# Designing a minibinder for an aromatic site on a DUF1905 protein

A tryptophan on one of the target's strands stands out at this site, which also includes a second tryptophan, two phenylalanines and a polar fringe. The target is a DUF1905 domain-containing protein from Campylobacterota, possibly just one domain of it, and the binder is a helical protein of 64 residues.

Target sequence: MCNTIQKSYKFKSVLIQPNGWVFAPLPSSLKIEAVHPFGRTPIVATIDNNSWNTSIWTQKDGQSMIAIPKKIRGSLCKGDTVKIKFIFDHDRFV

Starting binder: GLAEVEYEIRRVKEGVARGSMALRRARRELNRIMRRVVKADDERYLRFFFEIMDALKEIERMMQ

Every structure here, and every gain, loss or neutral effect, is a computational estimate rather than a measurement.

Initially, the binder's third helix lays Leu46, Arg47, Phe49 and Phe50 across the target's Trp57, Trp21, Phe23 and Phe38. Binder Val38 touches the target's Gly20 and Trp21, while binder Asp41 and Glu43 hydrogen-bond to the target's Lys70 backbone and Thr54, respectively. All substitutions are in the binder, and each design is compared with the reference, meaning the best design so far.

## Design 1: glutamate in place of Arg36, arginine in place of Met53

The modelled interface improves, and this becomes the reference. Met53, in helix 3, only grazes the target's Asn19, whereas arginine hydrogen-bonds to its Gln59. That bond is a plausible contributor, but the charge reversal at position 36, in helix 2 and without steady target contact, could also matter.

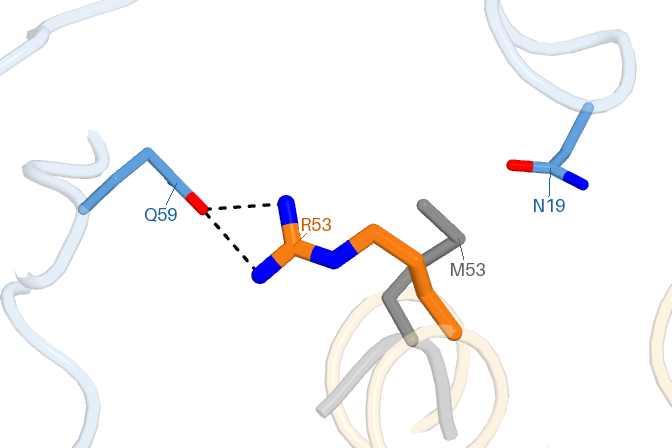
Arginine in place of Met53 near Asn19 and Gln59, with the old side chain gray, the new one orange and target residues blue. Here and below, any dashes link polar atoms that lie close in one sampled model; the description keeps to bonds found in a majority of the models.

## Design 2: asparagine in place of Met34, serine in place of Arg47

This pair is predicted to be advantageous and is carried forward. In helix 2, methionine's packing against target Asn19 gives way to a hydrogen bond between asparagine's amide and that residue's backbone. Arg47 by now only brushes target Trp57, while the smaller serine sits against target Phe38. Either change could be responsible.

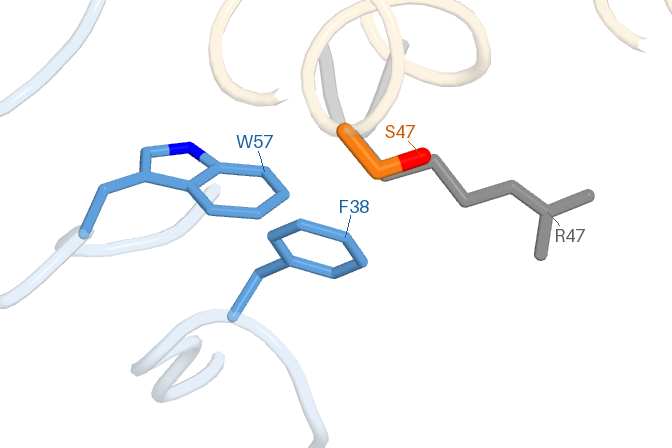
Serine in place of Arg47, beside target Phe38 and Trp57.

## Design 3: tyrosine in place of Leu46

Tyrosine is predicted to destabilize the complex severely and is discarded. Leucine nestles among the target's Trp21, Phe23, Trp57 and Ala67, and tyrosine loses Phe23. Neighbouring contacts shift too: binder Phe49 trades target Asn19 for Pro18, and binder Asn34 gains a hydrogen bond to target Trp21. The rearrangement suggests that the ring fits poorly.

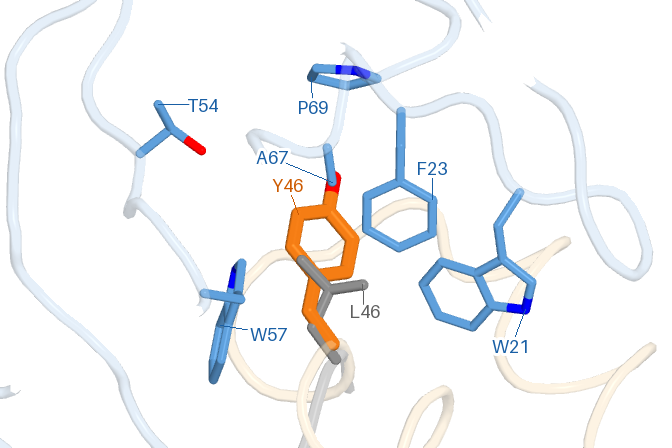
Tyrosine in place of Leu46, among target Trp21, Phe23, Thr54, Trp57, Ala67 and Pro69.

## Design 4: methionine in place of Asn34, glutamine in place of Arg53

These substitutions are predicted to be tolerated, without a gain, so the reference stays. Methionine packs against target Asn19 instead of bonding to its backbone, while glutamine hydrogen-bonds to Asn19 rather than Gln59. This polar edge seems to accept alternative arrangements, although opposing effects could be cancelling.

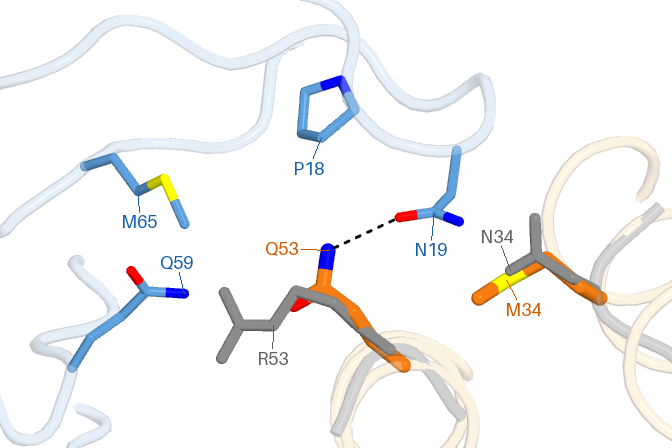
Glutamine in place of Arg53 and methionine in place of Asn34, with target Pro18, Asn19, Gln59 and Met65.

## Design 5: glutamine in place of Val38, leucine in place of Phe50

The modelled interface deteriorates sharply, and neither is kept. In the reference, Val38 rests on target Gly20, and Phe50 spans target Phe23, Trp57, Gln59 and Met65. The variant cannot be placed reliably, so its contacts are unknown. Losing a broad ring or crowding the glycine with a longer, polar side chain could each be costly.

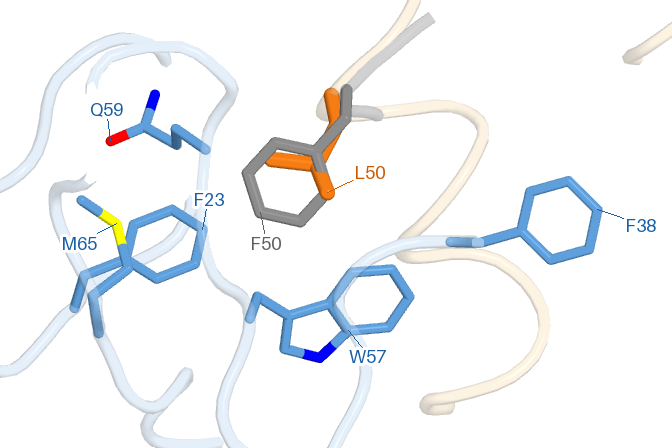
Leucine in place of Phe50, with target Phe23, Phe38, Trp57, Gln59 and Met65.

## Design 6: glutamate in place of Lys39

The predicted effect is neutral, and the reference keeps lysine. Neither side chain at this helix 2 position contacts the target steadily, which may be why reversing the charge matters so little.

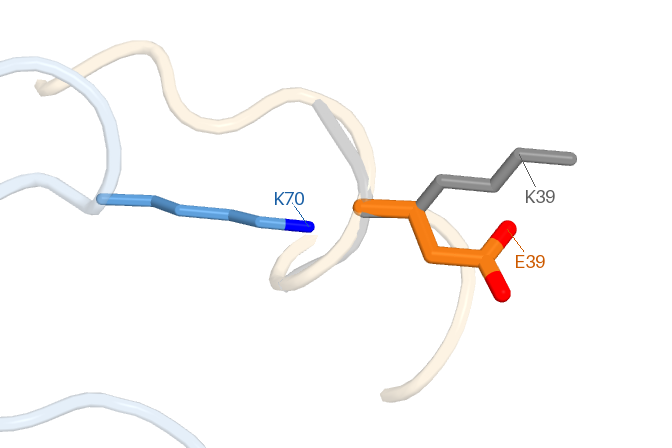
Glutamate in place of Lys39, with target Lys70.

## Design 7: alanine in place of Gly15, histidine in place of Phe48

Together these are predicted to be highly damaging and are dropped. Neither position, in helices 1 and 3 respectively, has a lasting target contact before or after. Yet the binder's Leu46 loses target Ala67, its Ser47 moves from target Phe38 to Trp57, and its Phe49 loses target Trp21. Altered packing within the binder may be shifting its binding face.

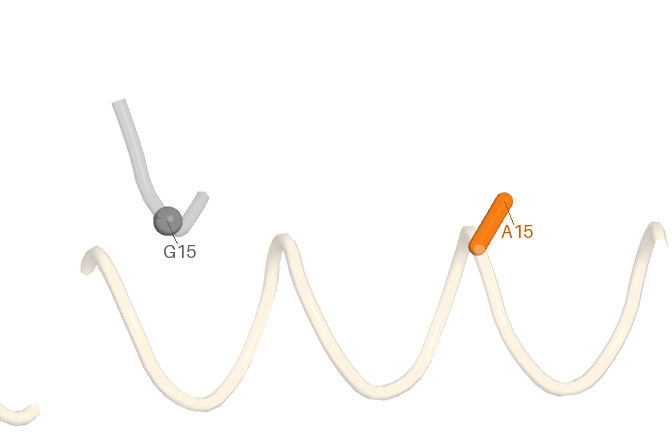
Alanine in place of Gly15, with the old binder laid onto the new pose and no target residue close enough to draw.

## Design 8: arginine in place of Glu14, glutamate in place of Asp41

The complex is predicted to be strongly destabilized, so the reference holds. Asp41, in a binder loop, lies against target Pro69 and Lys70 and hydrogen-bonds to the backbone of Lys70 and Lys71. Glutamate retains only the Lys70 contacts. Its extra methylene may spoil the geometry, though position 14, in helix 1 and off the interface, could share the blame.

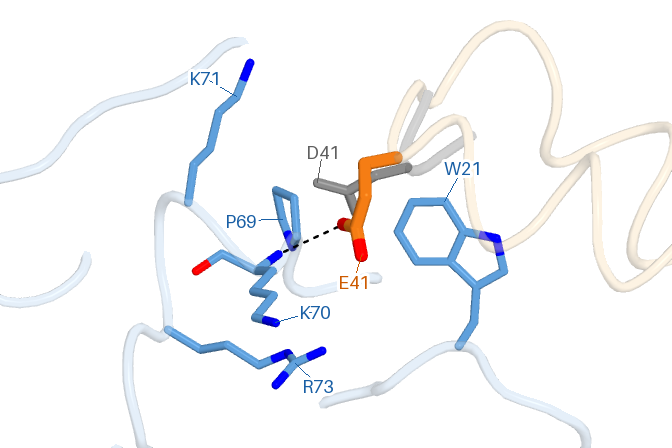
Glutamate in place of Asp41, with target Trp21, Pro69, Lys70, Lys71 and Arg73.

## Design 9: phenylalanine in place of Leu46

The modelled interface deteriorates greatly, and leucine stays. Phenylalanine touches the same target residues, Trp21, Phe23, Trp57 and Ala67, so the contacts alone do not explain the loss. Taken with tyrosine, it suggests that this hollow suits a branched aliphatic side chain better than a larger, flat ring.

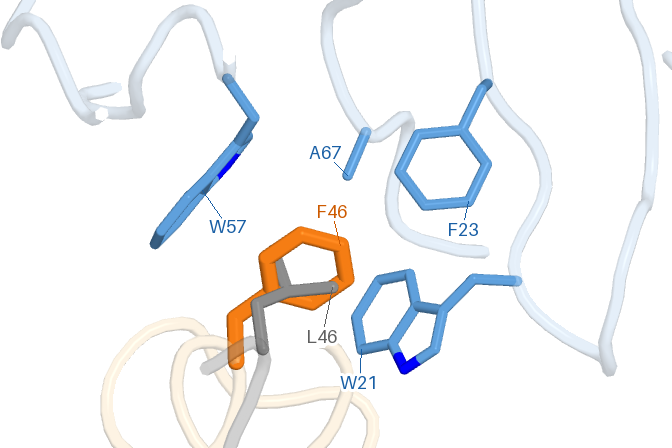
Phenylalanine in place of Leu46, among target Trp21, Phe23, Trp57 and Ala67.

## Design 10: proline in place of Ser47

Proline is predicted to stabilize the complex, making this the new reference. It keeps serine's contact with target Phe38 and adds Trp57. Proline often packs well against aromatic faces, and although it usually disrupts helices, it may be accommodated here because it lies fairly early in helix 3.

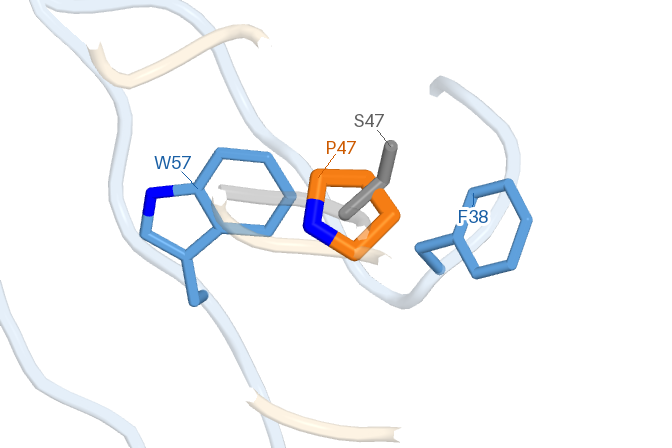
Proline in place of Ser47, beside target Phe38 and Trp57.

## Design 11: arginine in place of Phe49, isoleucine in place of Arg53

This combination is predicted to be very damaging and is set aside. Arg49 still reaches target Trp21 and Phe23 but loses Asn19, while Ile53 leans on Asn19 and cannot make the Gln59 hydrogen bond. Binder Leu46 and Phe50 also lose target Ala67 and Met65, respectively. Either substitution may be loosening the central packing.

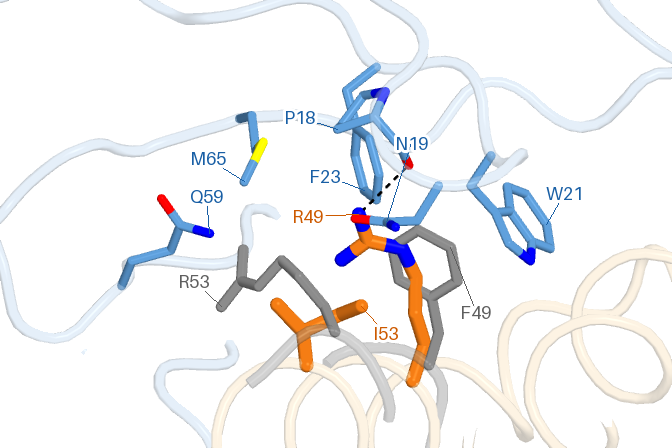
Arginine in place of Phe49 and isoleucine in place of Arg53, with target Pro18, Asn19, Trp21, Phe23, Gln59 and Met65.

## Design 12: alanine in place of Lys13, leucine in place of Ile33

The modelled interface is about as good as before, and the reference is unchanged. Both positions, in helices 1 and 2, remain without steady target contacts. Binder Glu51 now touches target Phe38, with no evident benefit.

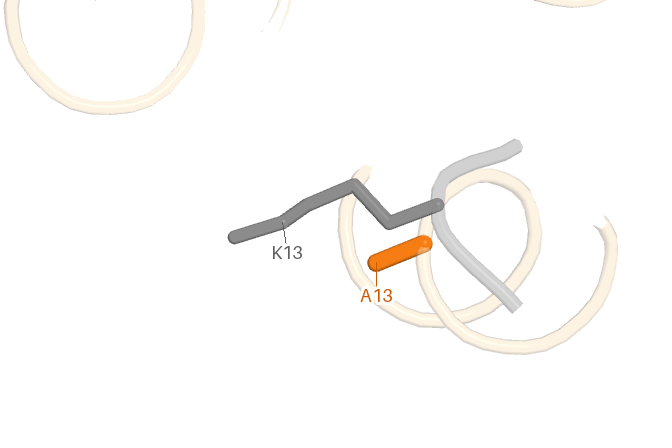
Alanine in place of Lys13, with no target residue near enough to show.

## Design 13: histidine in place of Glu43, proline in place of Arg53

The pair is predicted to destabilize the complex badly and is not retained. Glu43 and Arg53 supply hydrogen bonds to target Thr54 and Gln59, and without them no dependable binding position emerges. Proline this deep in helix 3 could also kink it, but the two substitutions cannot be separated.

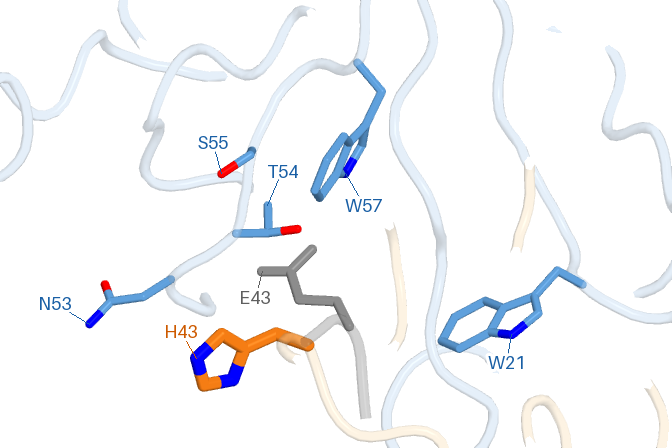
Histidine in place of Glu43, with the variant laid onto the earlier pose beside target Trp21, Asn53, Thr54, Ser55 and Trp57.

## Design 14: threonine in place of Val38, leucine in place of Pro47

Here the modelled interface deteriorates markedly, and the reference stands. Threonine keeps target Gly20 and adds Trp21, while leucine touches target Phe38 and Trp57 just as proline does. The contacts offer no explanation, though threonine's polarity or leucine's bulk might be responsible.

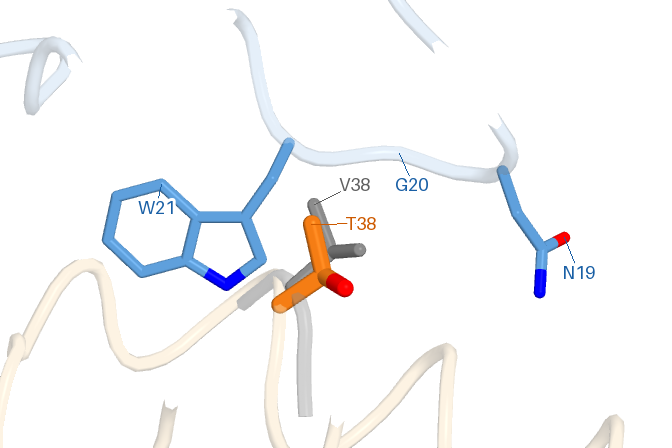
Threonine in place of Val38, near target Asn19, Gly20 and Trp21.

## Design 15: proline in place of Ala22

Proline is predicted to be tolerated but brings no advantage, so alanine remains. Neither residue engages the target, and this binder loop apparently accepts a more constrained backbone.

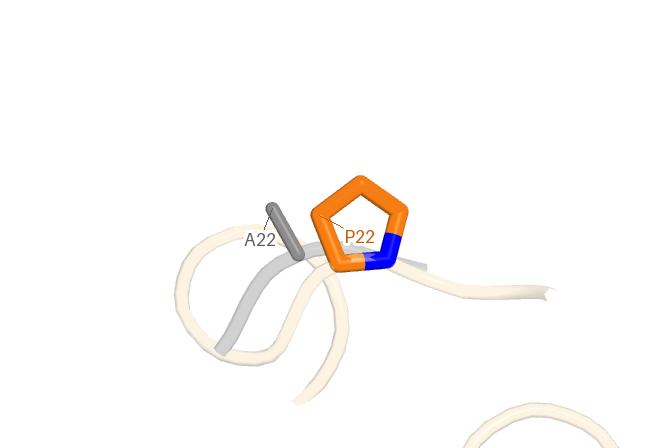
Proline in place of Ala22, too far from the target for any of its residues to appear.

## Design 16: arginine in place of Pro47, methionine in place of Arg53

Restoring these starting residues is predicted to be severely damaging, so the reference keeps Pro47 and Arg53. Arg47 touches target Trp57 but loses Phe38, and Met53 packs on target Asn19 in exchange for the Gln59 hydrogen bond. This agrees with the earlier gains without showing which position matters more.

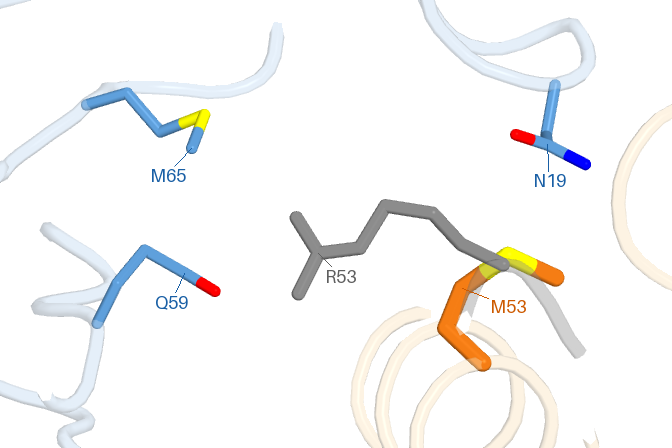
Methionine in place of Arg53, with target Asn19, Gln59 and Met65.

## Design 17: arginine in place of Gly19

Arginine is predicted to be damaging and is not adopted. Neither residue in this binder loop makes steady contact with the target. The turn may need backbone angles that glycine adopts more easily.

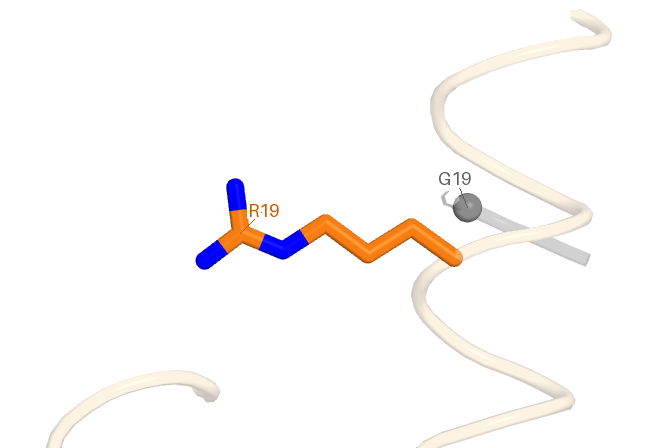
Arginine in place of Gly19, with the old binder laid onto the new pose and no target residue within drawing range.

## What the predictions favor at this site

The best overall is design 10, which carries Asn34, Glu36, Pro47 and Arg53. Its confidently modelled interface is predicted to be far better than the starting one.

Final binder: GLAEVEYEIRRVKEGVARGSMALRRARRELNRINREVVKADDERYLPFFFEIRDALKEIERMMQ

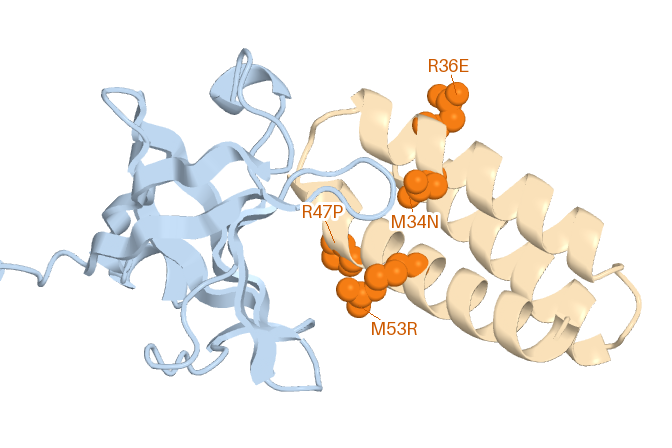
The whole final complex, with the target pale blue, the binder pale orange and the side chains that differ from the start as orange spheres.

The predictions favor a closely fitted nonpolar face on helix 3. The clearest preferences are leucine over an aromatic ring at binder position 46, among the target's Trp21, Phe23, Trp57 and Ala67, and compact proline over serine at 47, against target Phe38 and Trp57. Binder Phe49 and Phe50 extend that face and Val38 covers target Gly20. All three look worth keeping, though they are only replaced alongside other substitutions.

Around the rim, the models favor polar side chains, again on evidence from paired changes. Binder Asp41 meets the target's Lys70 and Lys71 backbone, and binder Glu43 meets target Thr54. A hydrogen-bonding residue at 53 reaches target Gln59 or Asn19, while position 34 appears more forgiving.

The changes to avoid, by these estimates, are aromatic bulk at 46, nonpolar residues or proline at 53, and arginine at Gly19. Substitutions at binder Gly15 and Phe48 also call for caution, since even residues without target contacts may hold the binding face in shape.